Mutations in a minibinder designed against a STAS domain-containing protein

Target sequence: MRASLQVSTQVGPGQAVLRLAGDCDEDTEQSLGESLTKVLAQAPPVLEIDLSGLNFGDSSLLHALLRALRAQESRQGRLVLRGPLSSRVRQLFRQSGTMGVFEDCLEEGGNDGSRRSGTTRSAGGSDVGEVAES

Starting binder sequence: SRTAADLERELDELEEELMRQWREFFRAQRRAGRDDDDDFPSREIRRRLQEALRRFIEKLREYVRARR

This is the structural model for those sequences.
């Protein structure tokens, strides 16, 4: 197992993107936290966290996503989580109880232009998304 | 301003509590060495995690409303 996390950022006039690739664990927690803090200091109206390159995450990933959610909601910004999620990250969301919350922020570009069934029911219960629009 | 500071402190406490429960859950899962028992520890611990998360989200929503 090679624990290696690559974090890159792109900051534009209406959006910031934080891309994560590899494995997110205790060894990478500080690096991820520092990158996130710098991006949030830019107060982007939209923050996208691209999880599509992430193979593994643990509680440090969950904490970073929670910090991002809290920061964006608090300033009425929007949080987007970019998928598709690896099976291990999806399982992390299931086991941690966060699937409902983070799925409302999740945008997967489907390999087939696929429609996410989550828009049928979960979208109606996404209060976090509505707060982000205010 | 004191009300906003109170809510931010409550959010900090709820965030820390949620982190404690996540770390405890995953630590317990590693000690058990199991992924095969769908009923344990997931039912009770999942409920506690979901409730802790729900409280955090409700408080966050309250905080956002108070700033309007």
């Amino acid at each position: 197992m090679r624990a290696s996390l690559q974090v890159s950022t792109q900051v534009g006039p209406g959006q910031a993107v934080l891309r994560l690739a590899g494995d997110c664990d205790e060894d990478t927690e500080q690096s991820l936290g520092e990158s996130l803090t710098k991006v949030l200091a830019q107060a982007p109206p939209v923050l996208e966290i691209d999880l599509s390159g992430l193979n593994f995450g643990d509680s440090s990933l969950l904490h970073a996503l929670l910090r991002a959610l809290r920061a964006q909601e608090s300033r009425q910004g929007r949080l987007v989580l970019r998928g598709p999620l690896s099976s291990r990250v999806r399982q992390l969301f299931r086991q941690s109880g966060t699937m409902g919350v983070f799925e409302d922020c999740l945008e997967e570009g489907g390999n087939d232009g696929s429609r996410r069934s989550g828009t049928t029911r979960s979208a109606g219960g996404s209060d976090v998304g509505e707060v982000a629009e205010s | 301003s004191r009300t906003a500071a109170d809510l931010e402190r409550e959010l900090d406490e709820l965030e820390e509590e949620l982190m404690r429960q996540w770390r405890e859950f995953f630590r317990a899962q590693r000690r058990a060495g199991r992924d095969d028992d769908d009923d344990f520890p997931s039912r009770e611990i999942r409920r506690r995690l979901q409730e802790a998360l729900r409280r955090f989200i409700e408080k966050l929503r309250e905080y956002v409303r108070a700033r309007r």

All structures and effects described here are computed predictions, with no laboratory measurement behind them.

Under p.Leu18Trp, predicted affinity for the target drops sharply. Binder Leu18, in the first helix, rests against target Leu66. Tryptophan also reaches target Leu62 and Thr98, but binder Trp22 loses Leu66, Thr98 and its hydrogen bond to the target's Ser96 backbone. The larger ring probably crowds its neighbor.

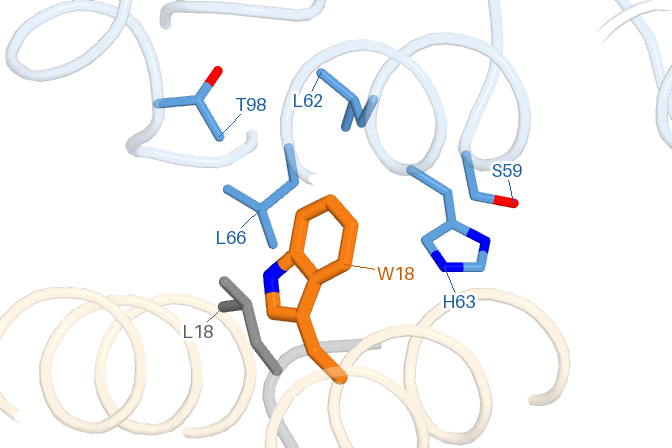
p.Leu18Trp beside target Leu62, Leu66 and Thr98, with the old side chain gray, the new one orange and target residues blue. These views use one predicted model apiece and draw its polar contacts as dashes; the description keeps to bonds found in a majority of the models.

Were the binder to take on p.Phe26Ile, p.Asp35Lys and p.Val64Ile, the expected result would be weaker binding. Position 26 trades target Leu62, Leu92 and Ser96 for Ser59, and binder Trp22 lets go of Ser96. Loop residue Lys35 makes no lasting contact, while Ile64 meets target Glu73. Lost packing around Ser96 may contribute.

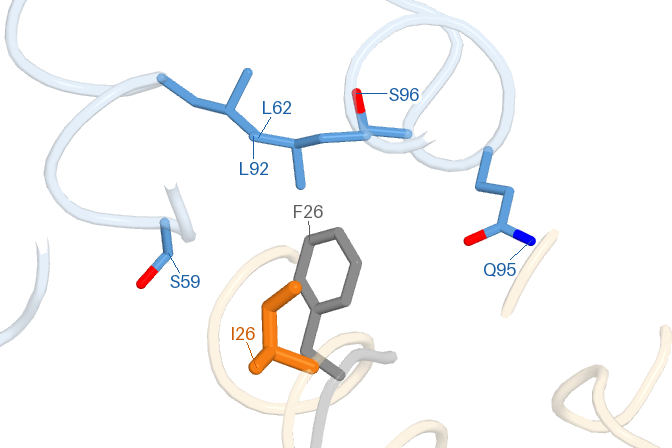
p.Phe26Ile with target Ser59, Leu62, Leu92 and Ser96.

After p.Gln29Val, p.Leu60Met and p.Arg68Gln, the binder is predicted to hold the target about as tightly as the working design, still the starting sequence. Met60, in the second helix, keeps leucine's contacts with target Arg70 and Glu73 and adds Leu69. The other two positions only graze the target to begin with.

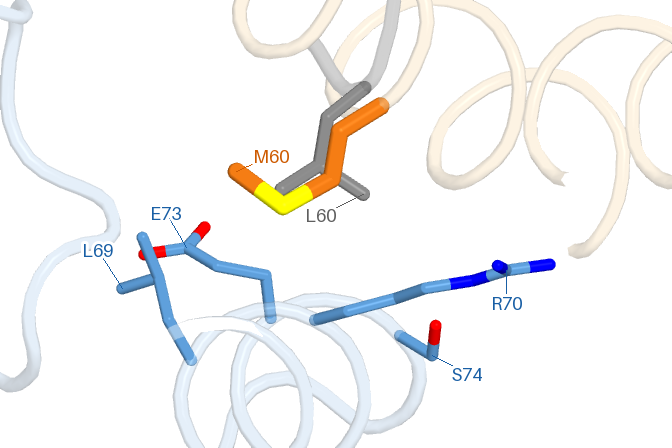
p.Leu60Met with target Leu69, Arg70 and Glu73.

If p.Glu15Arg, p.Arg46His and p.Gln50Met go ahead, the working design is expected to remain much the better binder. No reliable complex emerges. Binder Glu15 forms a salt bridge with target Arg70, so reversing its charge could introduce repulsion. However, binder Gln50, against target Gly97, and the peripheral Arg46 change too.

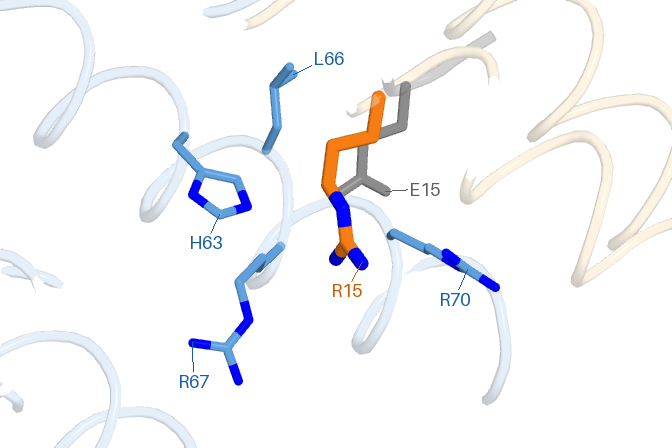
p.Glu15Arg with target His63, Leu66, Arg67 and Arg70.

The modeling suggests that p.Leu11Phe, p.Asp12Gly, p.Phe26Lys and p.Arg67Asn together greatly loosen binding. The mutant's placement is uncertain. The original residues supply packing and a salt bridge at target Arg70, hydrophobic contact with target Leu62 and Leu92, and a hydrogen bond to the target's Ser74 backbone. Glycine may also destabilize the first helix.

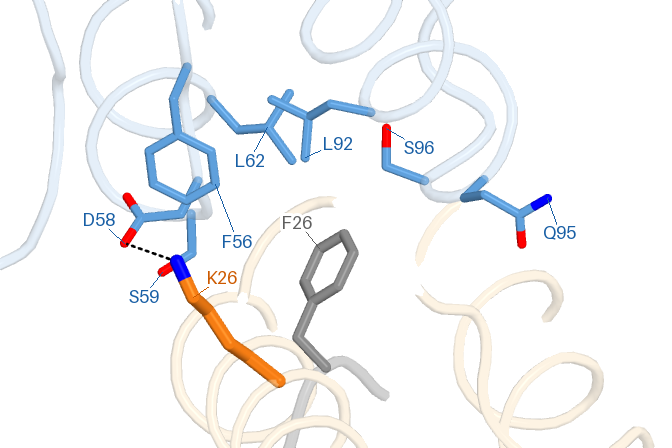
p.Phe26Lys with target Asp58, Ser59, Leu62 and Leu92.

For predicted binding, p.Leu11Val is beneficial. Both side chains lie against target Arg70, but in the mutant a salt bridge appears between binder Arg61 and target Glu73. The shorter side chain may let the helices settle differently, though its own contacts do not explain the gain. This mutant becomes the working design.

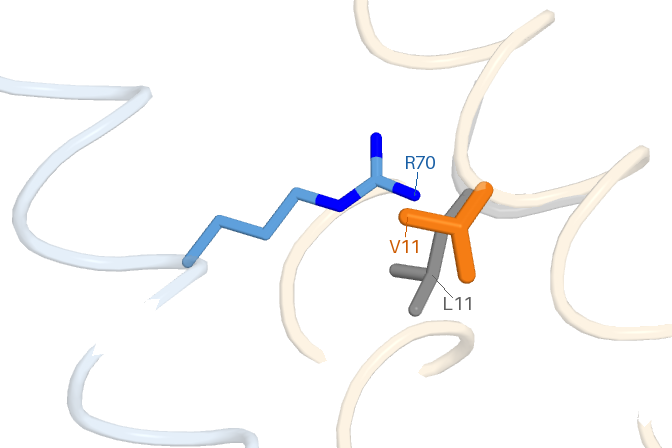
p.Leu11Val beside target Arg70.

Under p.Leu18Phe, p.Arg46Ala, p.Leu49Arg and p.Phe56Tyr, computed affinity falls steeply. Phe18 loses leucine's hold on target Leu66, Arg49 only skims target Ser96, and Tyr56 loosens from target Leu66 and Arg70. Position 46 stays marginal. The result fits a poor tolerance for rings at position 18, although the added polar groups may matter as much.

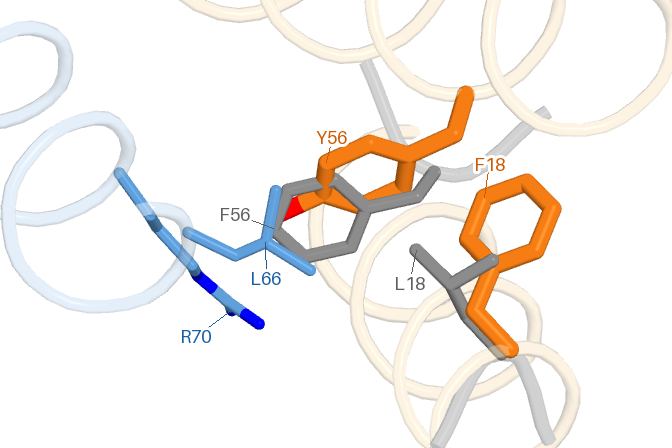
p.Phe56Tyr and p.Leu18Phe with target Leu66 and Arg70.

Were the binder to acquire p.Trp22Phe, p.Gln29Asn and p.Leu49Ile, predicted binding would hardly change. Phe22 lacks the ring nitrogen that bonds to the target's Ser96 backbone, but keeps target Leu62 and Thr98. Asn29 loses a hydrogen bond to target Gln95, and Ile49 preserves the Ser96 contact. Neither hydrogen bond appears essential.

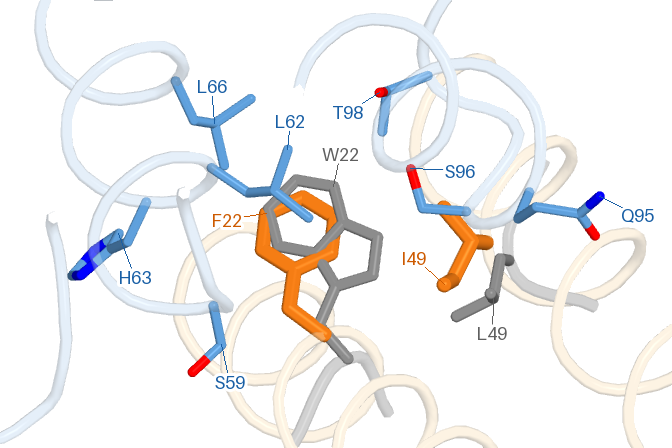
p.Trp22Phe and p.Leu49Ile with target Leu62, Gln95, Ser96 and Thr98.

After p.Trp22Phe, p.Phe26Asp, p.Ile57Met and p.Arg68Gln, the modeled binder grips more tightly than the working design. Asp26 leaves target Leu62 and Leu92 and hydrogen bonds to the side chain and backbone of target Ser59, despite the like charge of nearby Asp58. Met57 adds target Leu69 to the Val101 contact, Phe22 covers target Leu62, Leu66 and Thr98, and Gln68 stays peripheral. Since p.Trp22Phe and p.Arg68Gln also occur in neutral mutants, Asp26 and Met57 are plausible but unproven contributors. All four mutations carry forward.

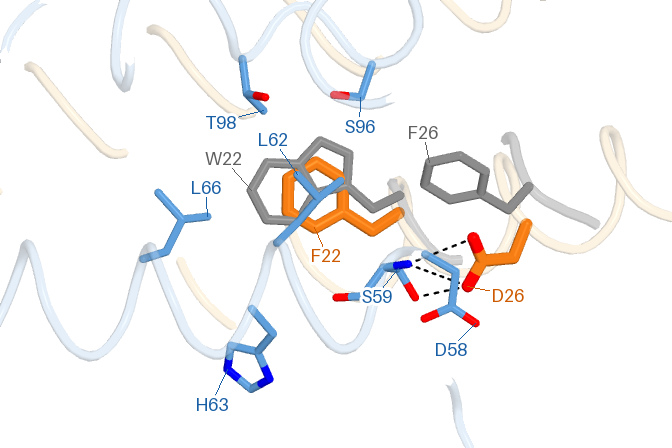
p.Trp22Phe and p.Phe26Asp with target Asp58, Ser59, Leu62 and Leu66.

If p.Phe40Ala goes ahead, the working design is expected to be roughly matched. Binder loop residues 40 and 41 both release target Gln95, while binder Gln50 and Leu53 gain target Gly97 and Leu66, respectively. The loop contact seems dispensable or readily compensated. Phe40 stays.

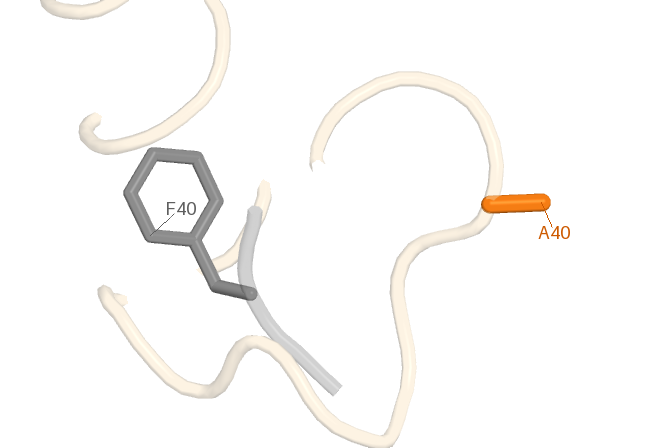
p.Phe40Ala, with the earlier binder superimposed on the mutant's pose and no target residue near enough to draw.

The modeling indicates that p.Leu49His, p.Leu53Asp and p.Val64Ile greatly weaken binding. No convincing arrangement is found. In the working design, Leu49 meets target Ser96, Leu53 covers target Thr98 and Val101, and Val64 touches target Glu73. Burying a carboxylate at position 53 would probably be costly, but that mutation is not tested alone.

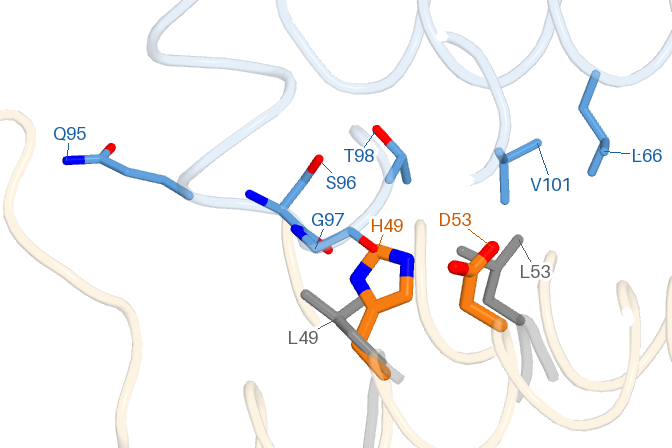
p.Leu53Asp and p.Leu49His with target Ser96, Thr98 and Val101.

For predicted binding, p.Gln68Ile is inconsequential. Isoleucine settles against target Gln76, which glutamine only brushes. Extra contact at the binder's last residue, which is probably mobile, seems to be worth little, and Gln68 is retained.

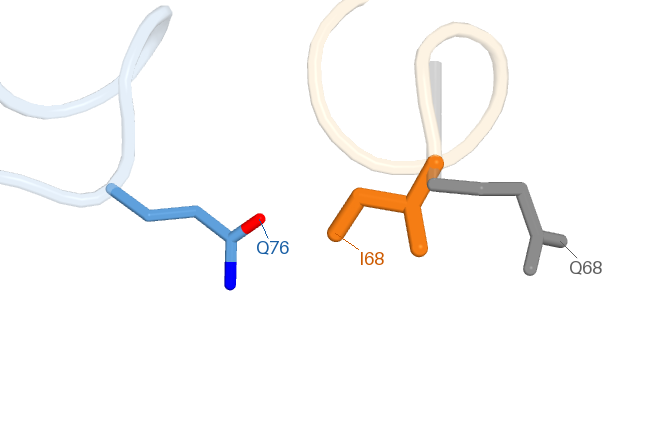
p.Gln68Ile beside target Gln76.

Under p.Asp12Glu, p.Phe25Tyr, p.Asp35Arg and p.Phe56Met, modeled affinity goes down. Glu12 keeps the salt bridge to target Arg70, and Tyr25 keeps target Leu92, Gln95 and Ser96. Positions 35 and 56 contribute little contact before or after. Binder Glu15 loses a hydrogen bond to target His63, but the contacts offer no clear explanation.

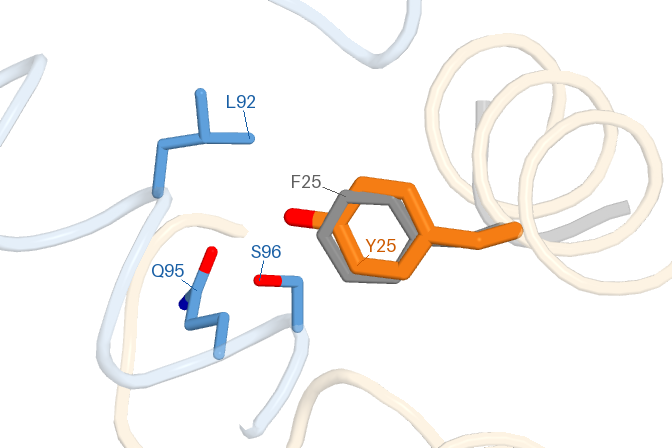
p.Phe25Tyr with target Leu92, Gln95 and Ser96.

Were the binder to adopt p.Asp12Leu, p.Phe22Leu and p.Phe25Leu, the predicted result would be improved binding. Leu12 replaces the salt bridge to target Arg70 with packing, plausibly along the arginine's aliphatic stem. Leu22 retains only target Leu62, and Leu25 only target Ser96. A smaller footprint can thus accompany a better prediction, perhaps because leucine suits both the helix and the available space. This mutant is the new working design.

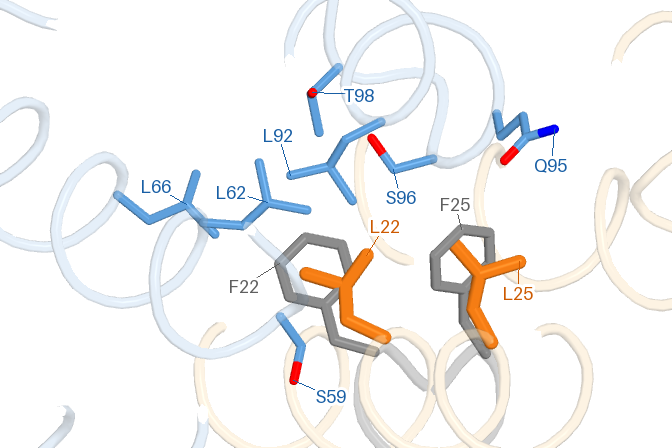
p.Phe22Leu and p.Phe25Leu with target Leu62, Leu66, Leu92 and Ser96.

After p.Leu25Phe, the binder is expected to hold on more loosely than the working design. The restored ring contacts target Gln95 as well as Ser96, while binder Phe40 and Pro41 lose Gln95. This reversion isolates a preference for leucine at position 25. The reason is less certain, because p.Phe40Ala removes the same loop contacts without evident cost.

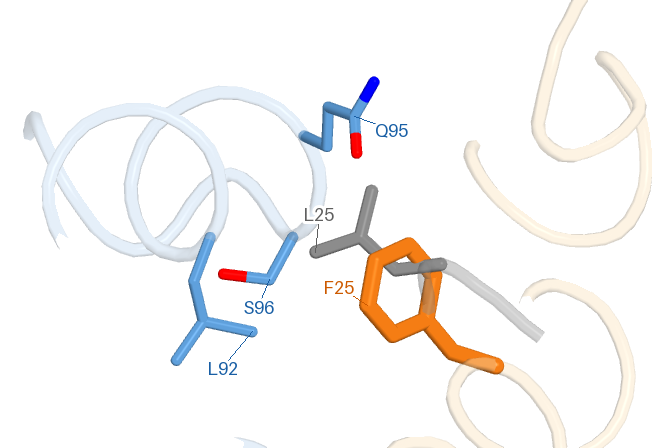
p.Leu25Phe with target Leu92, Gln95 and Ser96.

If p.Leu49Asp, p.Phe56Gln and p.Leu60Lys go ahead, the working design is predicted to stay far ahead. The mutant cannot be placed with confidence. Three hydrophobic residues of the second helix become polar: Leu49 by target Ser96, Phe56 near target Leu66, and Leu60 against target Arg70 and Glu73. This may disrupt both the interface and the binder's own fold.

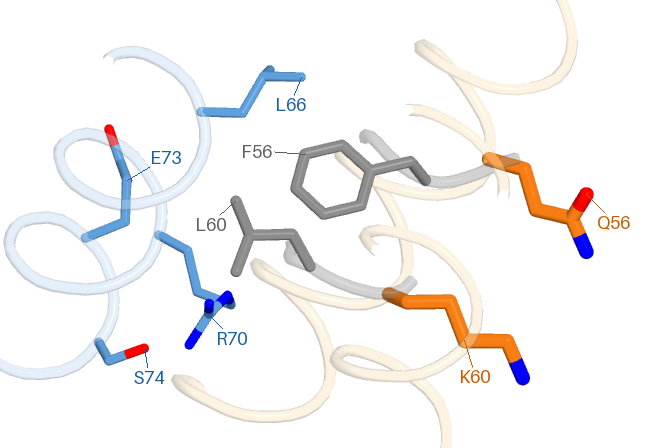
p.Leu60Lys and p.Phe56Gln, overlaid on the working design's pose, with target Leu66, Arg70 and Glu73.

The modeled complex suggests that p.Leu22Phe leaves binding essentially unchanged. Phenylalanine reaches beyond target Leu62 to Ser59, Leu66, Ser96 and Thr98, with no evident benefit. Position 22 appears to accept either residue, so it probably does not account for the gain from the three leucines. Leu22 remains.

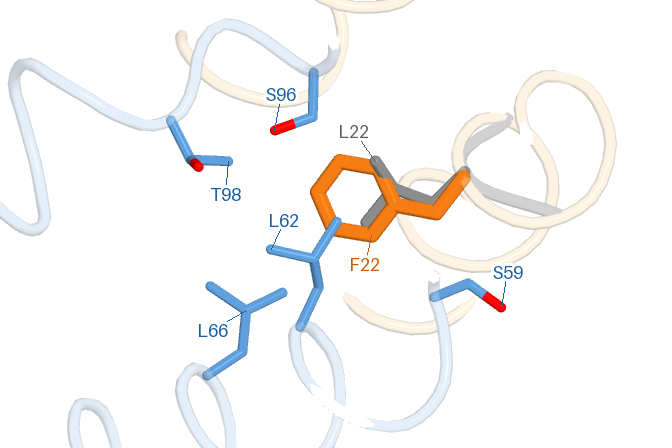
p.Leu22Phe with target Ser59, Leu62, Leu66, Ser96 and Thr98.

For predicted binding, the combination of p.Leu22Met, p.Arg23His, p.Asp26Asn and p.Arg34Asn is harmful. Met22 keeps target Leu62, His23 remains marginal, and Asn34 removes a positive charge near target Arg88. Asn26 likewise relieves a like-charge pairing with target Asp58, but loses its hydrogen bonding to target Ser59. That bonding may outweigh the repulsion, though the four mutations are not separated.

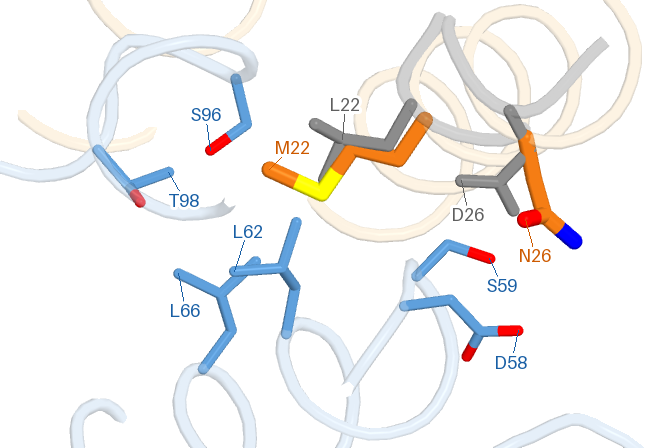
p.Leu22Met and p.Asp26Asn with target Asp58, Ser59 and Leu62.

The best design overall is the mutant that introduces the three leucines. Relative to the start it carries p.Leu11Val, p.Asp12Leu, p.Trp22Leu, p.Phe25Leu, p.Phe26Asp, p.Ile57Met and p.Arg68Gln. It is predicted to bind far better, with a confidently modeled interface.

Final binder sequence: SRTAADLEREVLELEEELMRQLRELDRAQRRAGRDDDDDFPSREIRRRLQEALRRFMEKLREYVRARQ

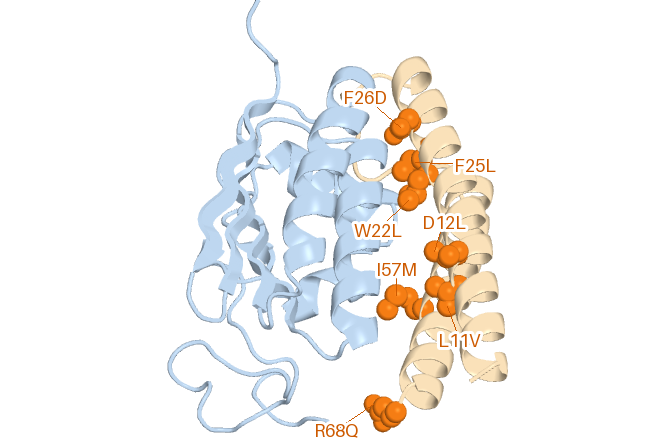
The final complex, with the target pale blue, the binder pale orange and side chains that differ from the start as orange spheres.

The predictions favor a binder that presents moderately sized hydrophobic side chains from both helices. In the first helix, these are Val11 and Leu12 against target Arg70, Leu18 against target Leu66, leucine or phenylalanine at position 22 against target Leu62, and Leu25 against target Ser96. In the second, Leu49, Leu53, Met57 and Leu60 cover a stretch running from target Ser96 through Thr98, Val101 and Leu69 to Glu73. The favored polar partners are binder Glu15 for target Arg70 and binder Asp26 for target Ser59, although evidence for these and for the second helix comes only from combined mutations.

The predictions disfavor aromatic rings at binder positions 18 and 25, and mutants that include a positive charge at 15 or charged residues at 49, 53 or 60 fare very poorly. Contacts from binder positions 40 and 68 appear optional, and touching more of the target does not by itself improve predicted binding.